The target is the gliding motility protein GldC from a Flavobacteriales bacterium.

Target sequence: MKKEIKFTVTLDENHIPEKLEWTASEGGGVSQEEIKALMISVWDGNEKVAKRVDLWTKEMMVDEMKYFHFQTLMTLADSLDQSTKENVVAEKIRKFGMQIGKEMDILTK

Starting nanobody, numbered sequentially rather than by an antibody scheme: DVQLVESGGGLVQPGGSLRLSCAASESTFSRRSMAWYRQGPGEQRELVAVIYSEDATLYADSVKGRFTISRDNAKNMVYLLMSNLRPEDTAVYYCNRGELWPWGQGTQVTVSS

The two are predicted to dock like this:
Amino acid sequence: MKKEIKFTVTLDENHIPEKLEWTASEGGGVSQEEIKALMISVWDGNEKVAKRVDLWTKEMMVDEMKYFHFQTLMTLADSLDQSTKENVVAEKIRKFGMQIGKEMDILTK
Amino acid sequence: DVQLVESGGGLVQPGGSLRLSCAASESTFSRRSMAWYRQGPGEQRELVAVIYSEDATLYADSVKGRFTISRDNAKNMVYLLMSNLRPEDTAVYYCNRGELWPWGQGTQVTVSS
């Protein structure tokens, strides 16, 4: 079975992202959506490095970016736990994530 | 394979309450972040609530103060307690692990007089 995920970046006249969109084929409930930010990390098996794409539009607010980083950290811990069974390390990441979420004053809202 | 089974939906009058349940088959369910989403007629699926830990939850603005996400680690259950329900809360509700696929059947909540 083959599935596709597509990202489209629209740039303004100064080559700054003004619109981000994504779609997923045959995704249950995932439709063509406009988004404000994305973080992608891909593992290059030949060079053995993670390659990253980090993009956000002009409409992405600073507080939203803080939430995005917090949520990404928490779900990164889940991914590490699931993929490697390093549950102790994953829990340390979750605890640290909670600490910085409080420090950025985003968890009380 | 992980199975997520939503239940607890139904027909309720405005101002009423319901508790939705999400059961999972995997043993590590109780530690991971879990979310509730909903999809109303003709609408896109939207986030309702997330639980990252018992001390960290996030809610959509439209449900803050009315809905509470919680979990029972001993039973591998995640709940959504919905209070003061409004007709606008009518939707199919789904639990999800933060993944793009797959989505379950969901549980229908209908708020009508």

Every structure and binding effect described here is computed, not measured.

## Step 1: S53Y/A56W

In the binder's CDR2, Ser53 grazes the target's Met98 and Ala56 packs against it. Say we engineer in S53Y/A56W: gain, loss, or no real change in binding?

Result: A predicted gain, making this the current lead. Tyr53 lies against the target's Glu91, Arg94, Lys95 and Met98 and hydrogen-bonds to Glu91. Trp56 reaches Tyr67, Phe70 and Leu107, hydrogen-bonding to the Leu107 backbone. The binder's Arg31 also gains a salt bridge to the target's Glu91. The two rings probably cover greasy surface that the small residues left exposed.

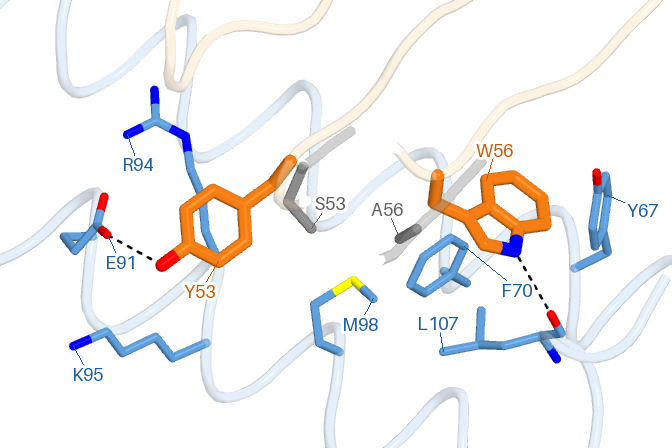
S53Y/A56W (old side chains gray, new ones orange) with target residues in blue, including Tyr67, Phe70, Glu91 and Met98. Dashes in these pictures mark polar contacts in a single prediction; the text counts only contacts that most of the models share.

## Step 2: F29I/S33R

In CDR1, Phe29 has no steady target contact, while Ser33 hydrogen-bonds to the target's Asp78 through both backbone and side chain. Is F29I/S33R likely to harm binding?

Result: No, it is predicted to help, and both changes join the current lead. Arg33 keeps the backbone bond and adds packing on the target's Thr75, while Ile29 makes no lasting contact. Arginine's reach may help, but an indirect effect of Ile29 is also possible.

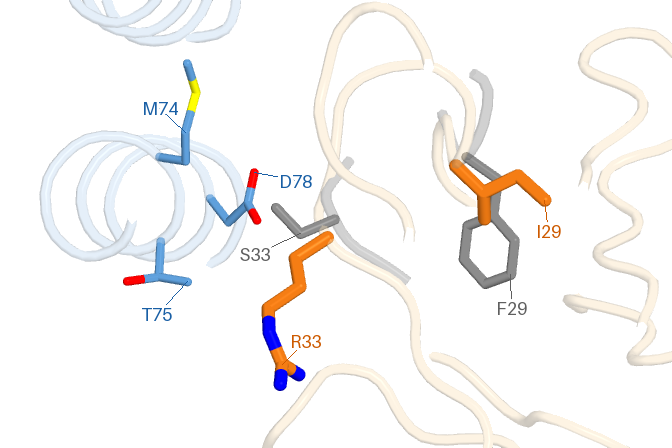
F29I/S33R with the target's Met74, Thr75 and Asp78.

## Step 3: R32K/E99Q

Arg32 in CDR1 rests on the target's Asp78, and Glu99 in CDR3 brushes Gln82. How would you rate R32K/E99Q as a modification?

Result: Harmful, by prediction, so the current lead stands. The new residues touch the same partners as the old, leaving the loss unexplained.

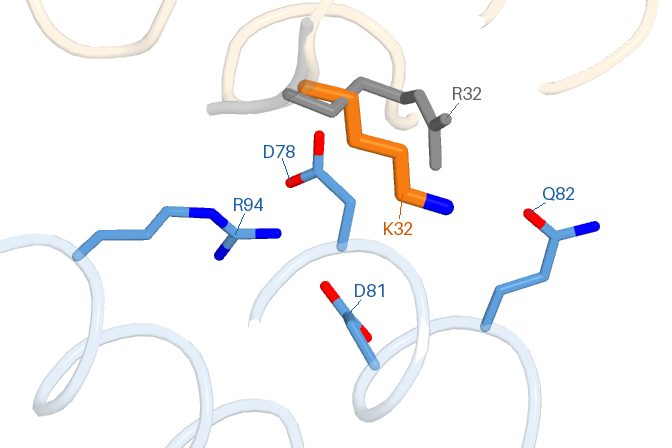
R32K with the target's Asp78, Asp81, Gln82 and Arg94.

## Step 4: Y52F/L58V

In CDR2, Tyr52 packs on the target's Gln71 and Met74 and hydrogen-bonds to Gln71, which Leu58 only skims. Is Y52F/L58V tolerated without loss of affinity?

Result: Yes, predicted affinity even improves, and this becomes the current lead. Phe52 keeps the packing without the hydrogen bond, and Val58 still skims Gln71. Elsewhere, binder residues Tyr53, Trp56 and Glu99 gain packing on the target's Met74, Gln71 and Trp22, respectively. Trimming the two side chains may let the binder settle closer.

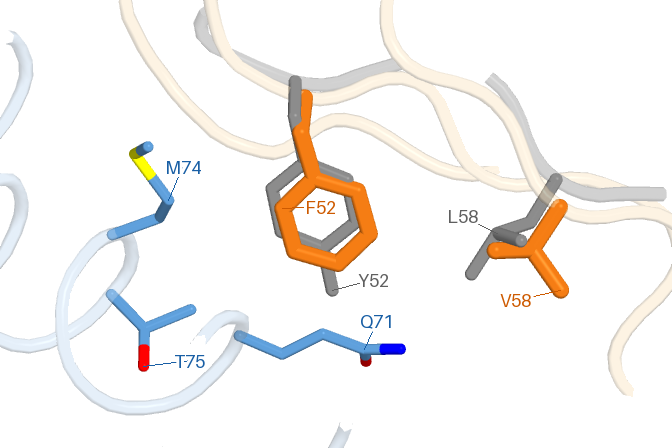
Y52F/L58V with the target's Gln71, Met74 and Thr75.

## Step 5: E54Y/E99R

Glu54 in CDR2 lies against the target's Met98, and Glu99 against Trp22. Does the E54Y/E99R variant hold the target more tightly?

Result: Seemingly not; its predicted grip loosens sharply, and the pair is discarded. No reliable bound structure emerges, so added bulk and reversed charge are only possible causes.

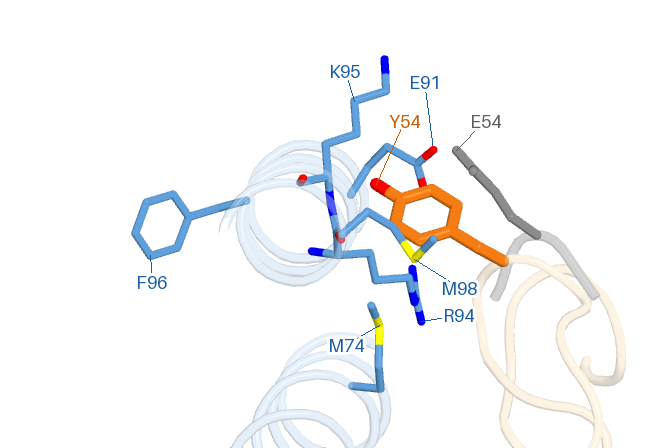
E54Y, laid onto the current lead's pose, with target residues including Lys95 and Met98.

## Step 6: R32N/L100V

Arg32 packs on the target's Asp78 and now hydrogen-bonds to Gln82. Leu100 in CDR3 covers the target's strand residues Ile5 and Trp22. With R32N/L100V, should we expect gain, loss, or no real change?

Result: A predicted loss, so neither change is kept. Asn32 stays on Asp78 but bonds to the target's Arg94 instead of Gln82, while the binder's Arg31 loses its backbone bond to Arg94. Val100 touches only Trp22, so valine may be too short to span this hydrophobic patch.

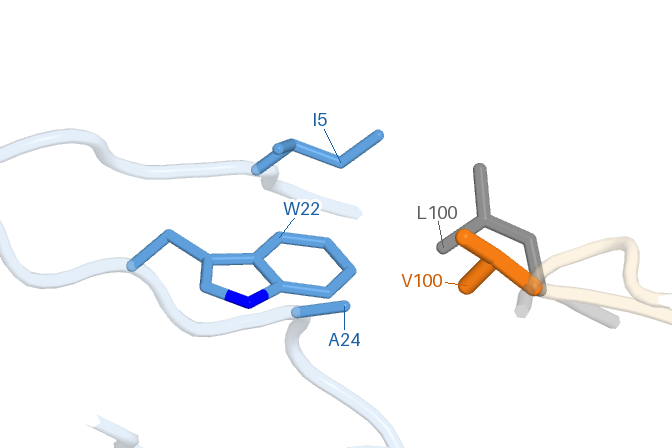
L100V with the target's Ile5, Trp22 and Ala24.

## Step 7: R33S/Y53S

Arg33 contacts the target's Thr75 and Asp78, while Tyr53 spreads over Met74, Glu91, Arg94, Lys95 and Met98. Is reverting both with R33S/Y53S likely to be harmful?

Result: Yes, the predicted harm is large, and the current lead stays. Ser33 trades Thr75 for another bond to Asp78, and Ser53 merely grazes the two methionines. The binder's Arg31 also loses its hold on the target's Arg94. The lost tyrosine packing looks the likelier cause, though the changes come together.

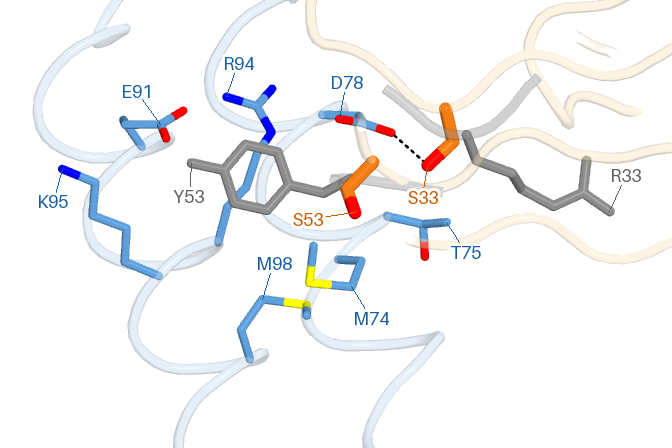
R33S/Y53S with target residues including Thr75, Asp78, Glu91 and Met98.

## Step 8: V58A/R97G

Val58 lightly touches the target's Gln71, and Arg97 in CDR3 hydrogen-bonds to Gln82. How does V58A/R97G rate?

Result: Most likely harmful to modelled binding, so it is dropped. Neither new residue keeps a steady contact. The binder's Trp101 picks up a bond to Gln82 but leaves the target's Lys3, while Glu99 and Leu100 lose packing on Trp22 and Ile5. Glycine's flexibility may unsettle CDR3.

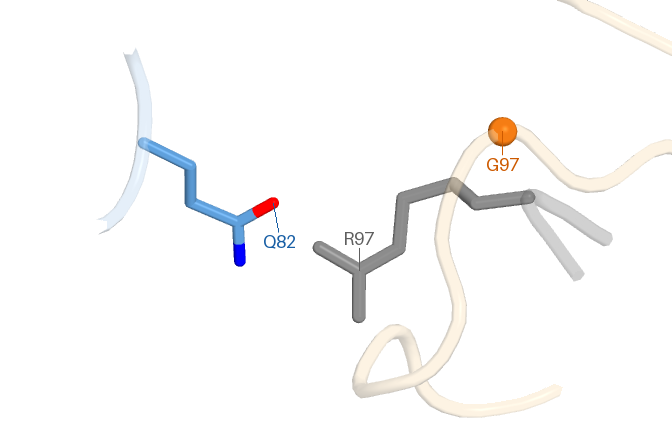
R97G with the target's Gln82.

## Step 9: R31N/D55L

Arg31 in CDR1 forms a salt bridge with the target's Glu91. It also packs on Arg94, despite their like charges, and bonds to it through the backbone. Asp55 in CDR2 has no steady contact. Is R31N/D55L tolerated?

Result: No, predicted affinity falls, and the current lead holds. Asn31 only brushes the target and Leu55 finds no partner. A new salt bridge from the binder's Arg32 to the target's Asp81 apparently cannot compensate, suggesting that arginine's length and charge matter at 31.

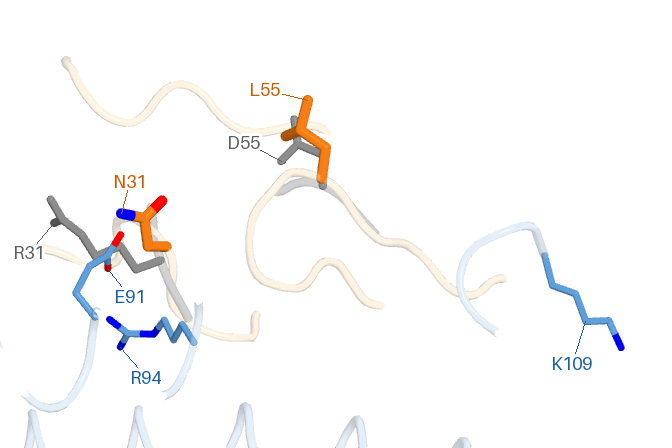
R31N/D55L with the target's Glu91, Arg94 and Lys109.

## Step 10: R32N/R33Y

Arg32 and Arg33 both meet the target's Asp78, with Gln82 and Thr75 as their respective second partners. Does R32N/R33Y grip more tightly?

Result: Seemingly not; predicted binding is far weaker, and the variant is set aside. It has no dependable placement on the target. Asn32 still allowed one in step 6, so Tyr33, or losing both positive charges near Asp78, may be responsible.

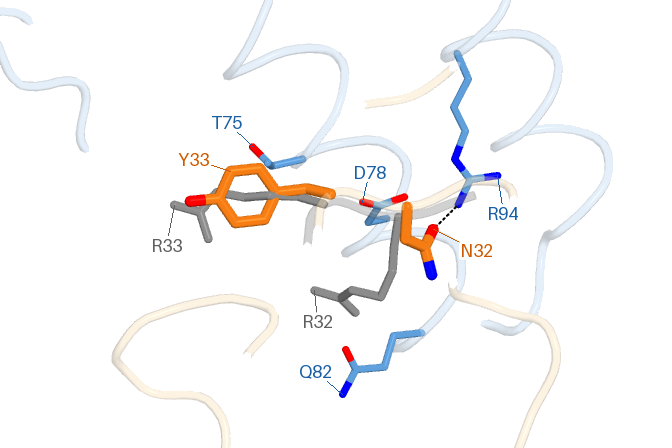
R32N/R33Y with the target's Thr75, Asp78, Gln82 and Arg94.

## Step 11: R33V/E54D

Arg33 sits against the target's Thr75 and Asp78, and Glu54 against Met98. Suppose we make R33V/E54D: gain, loss, or no real change?

Result: A large predicted loss, leaving the current lead in place. The complex is too uncertain for contacts to explain it. Branched valine might disturb the backbone bond to Asp78, or aspartate might fall short of Met98.

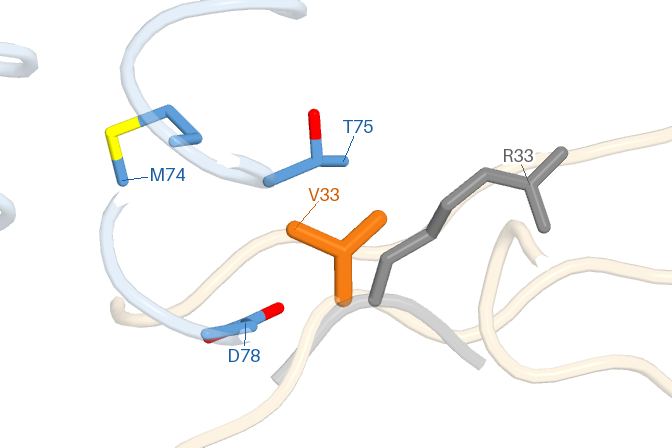
R33V with the target's Met74, Thr75 and Asp78.

## Step 12: R32Y/R33S

Arg32 links the target's Asp78 and Gln82, and Arg33 links Thr75 and Asp78. Is R32Y/R33S likely to hurt binding?

Result: Yes, it is predicted to hurt, and is not carried forward. Tyr32 packs on Asp78, Asp81 and Gln82 and bonds to the Gln82 backbone, while Ser33 bonds to Asp78 but gives up Thr75. The binder's Trp56 and Glu99 lose some packing. This acidic stretch of helix may prefer positive charge to a broad ring. The drop is milder than in step 7, which shares R33S, pointing again to Tyr53.

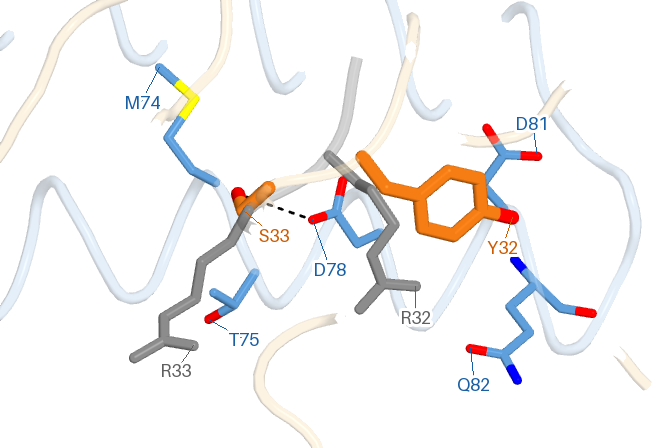
R32Y/R33S with target residues including Thr75, Asp78, Asp81 and Gln82.

## Step 13: R32K/F52T

Arg32 touches the target's Asp78 and Gln82, and Phe52 lies on Gln71 and Met74. What rating does R32K/F52T deserve?

Result: Very harmful, by prediction, so the current lead remains. No trustworthy bound arrangement appears. Lys32 accompanied a smaller loss in step 3, so removing the ring from Met74 plausibly adds to the damage.

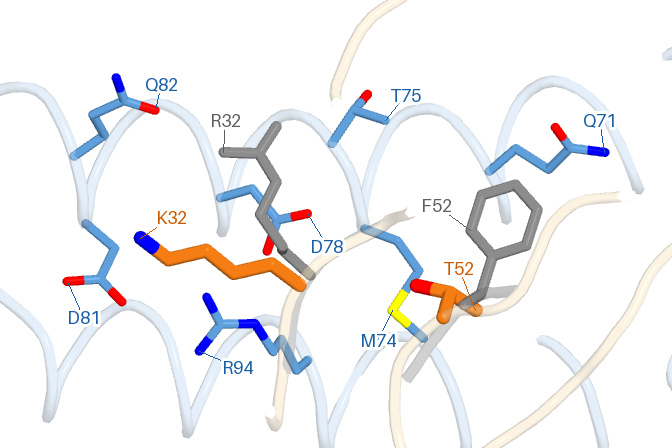
R32K/F52T with target residues including Gln71, Met74, Asp78 and Gln82.

## Step 14: R31Y/R97T

Arg31 engages the target's Glu91 and Arg94, while Arg97 bonds to Gln82. Can the binder take R31Y/R97T without losing affinity?

Result: No, computed affinity drops, and both changes are rejected. Tyr31 keeps only the packing on Arg94, and Thr97 has no steady contact. The lost salt bridge and hydrogen bonds probably explain the decline.

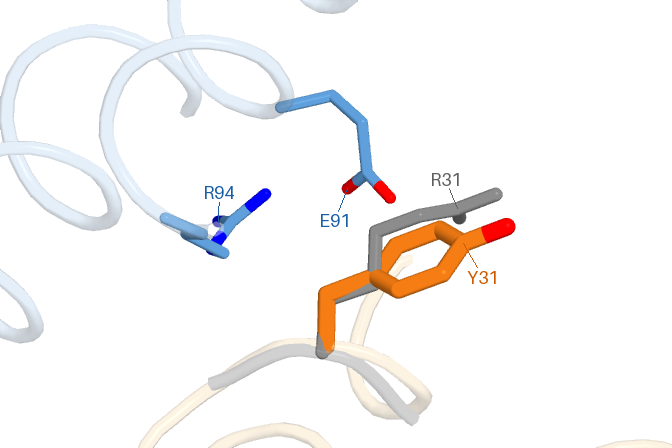
R31Y with the target's Glu91 and Arg94.

## Step 15: Y53I/L100I

Tyr53 spans the target's helical surface from Met74 to Glu91 and Met98, and Leu100 covers Ile5 and Trp22. Does Y53I/L100I hold on more tightly?

Result: Seemingly not; the modelled grip loosens, so the current lead stays. Ile100 keeps both partners, although the binder's Glu99 slips off Trp22. Ile53 retains Met74, Arg94 and Met98 but loses Glu91 and Lys95, suggesting that hydrophobicity cannot replace tyrosine's reach and hydroxyl.

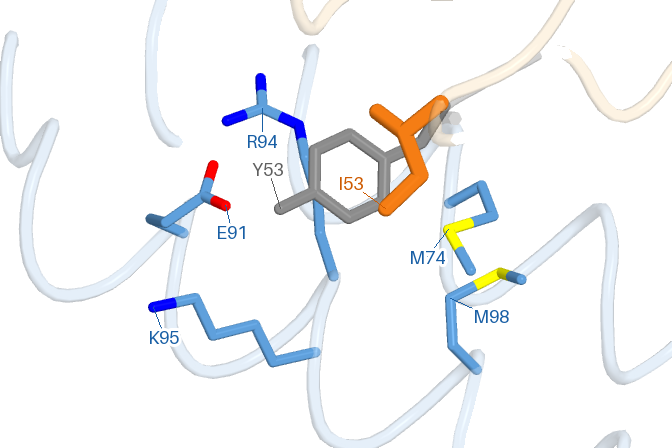
Y53I with the target's Met74, Glu91, Arg94, Lys95 and Met98.

## Step 16: R31Y/E99D

Arg31 holds the target's Glu91 and Arg94, and Glu99 leans on Trp22. If we introduce R31Y/E99D, is it gain, loss, or no real change?

Result: A large predicted loss, and the variant is dropped. Its position on the target is unresolved. Tyr31 cost less with a different partner in step 14, so shortening residue 99 may contribute.

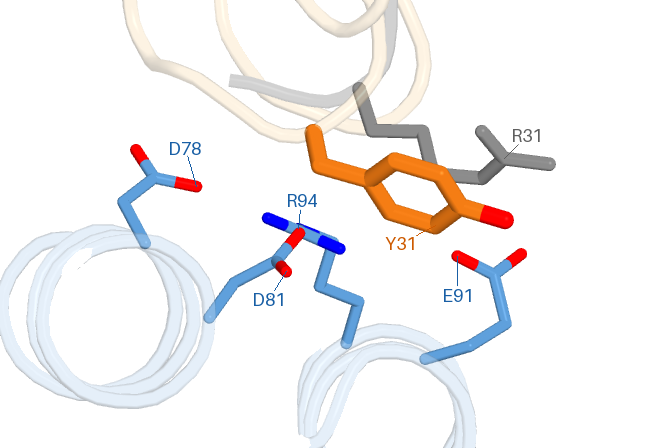
R31Y, laid onto the current lead's pose, with the target's Asp78, Asp81, Glu91 and Arg94.

## Step 17: R31F/R32Y

Arg31 pairs with the target's Glu91 and Arg94, and Arg32 with Asp78 and Gln82. Is R31F/R32Y likely to be harmful?

Result: Yes, severely so in the prediction, and the current lead is retained. There is no credible complex to inspect, but two neutral rings probably suit this charged surface poorly.

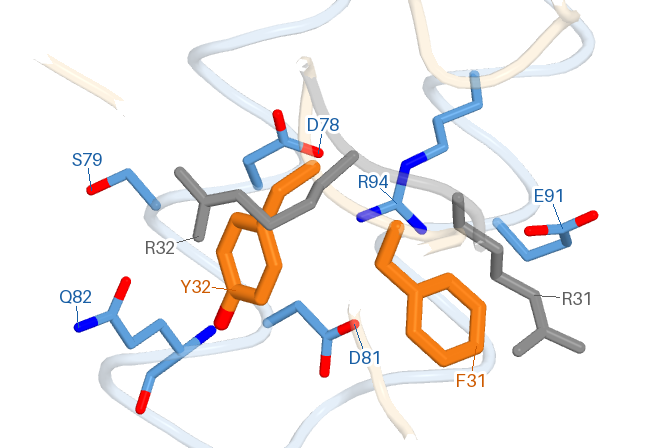
R31F/R32Y, laid onto the current lead's pose, with target residues including Asp78, Gln82, Glu91 and Arg94.

## What the target wants

The best design is the one from step 4, carrying F29I/S33R/Y52F/S53Y/A56W/L58V. It is predicted to bind far better than the start, with moderate confidence in its interface.

Final sequence: DVQLVESGGGLVQPGGSLRLSCAASESTISRRRMAWYRQGPGEQRELVAVIFYEDWTVYADSVKGRFTISRDNAKNMVYLLMSNLRPEDTAVYYCNRGELWPWGQGTQVTVSS

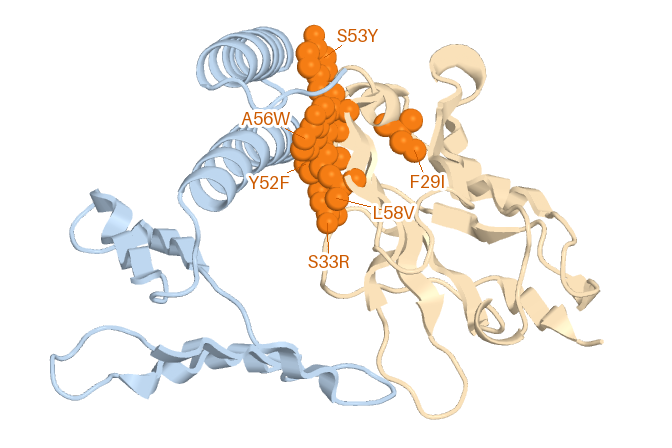
The whole final complex, with the target pale blue, the binder pale orange and side chains that differ from the start as orange spheres.

The predictions favor aromatic rings in CDR2 against the target's helices: Phe52 on Gln71 and Met74, Tyr53 reaching Glu91 and Met98, and Trp56 on Tyr67, Phe70 and Leu107. They favor arginines at binder positions 31, 32, 33 and 97, which together engage the target's Thr75, Asp78, Gln82, Glu91 and Arg94. In CDR3, the hydrophobic Leu100 and Trp101 cover the target's Ile5, with Trp22 and Lys3 alongside. Glutamates at binder positions 54 and 99 also appear worth keeping.

The predictions argue against shrinking the CDR2 rings, shortening Leu100, or replacing the CDR1 arginines, whether with small residues or aromatic ones. Because every change was tried in a pair, each single-position preference remains an inference.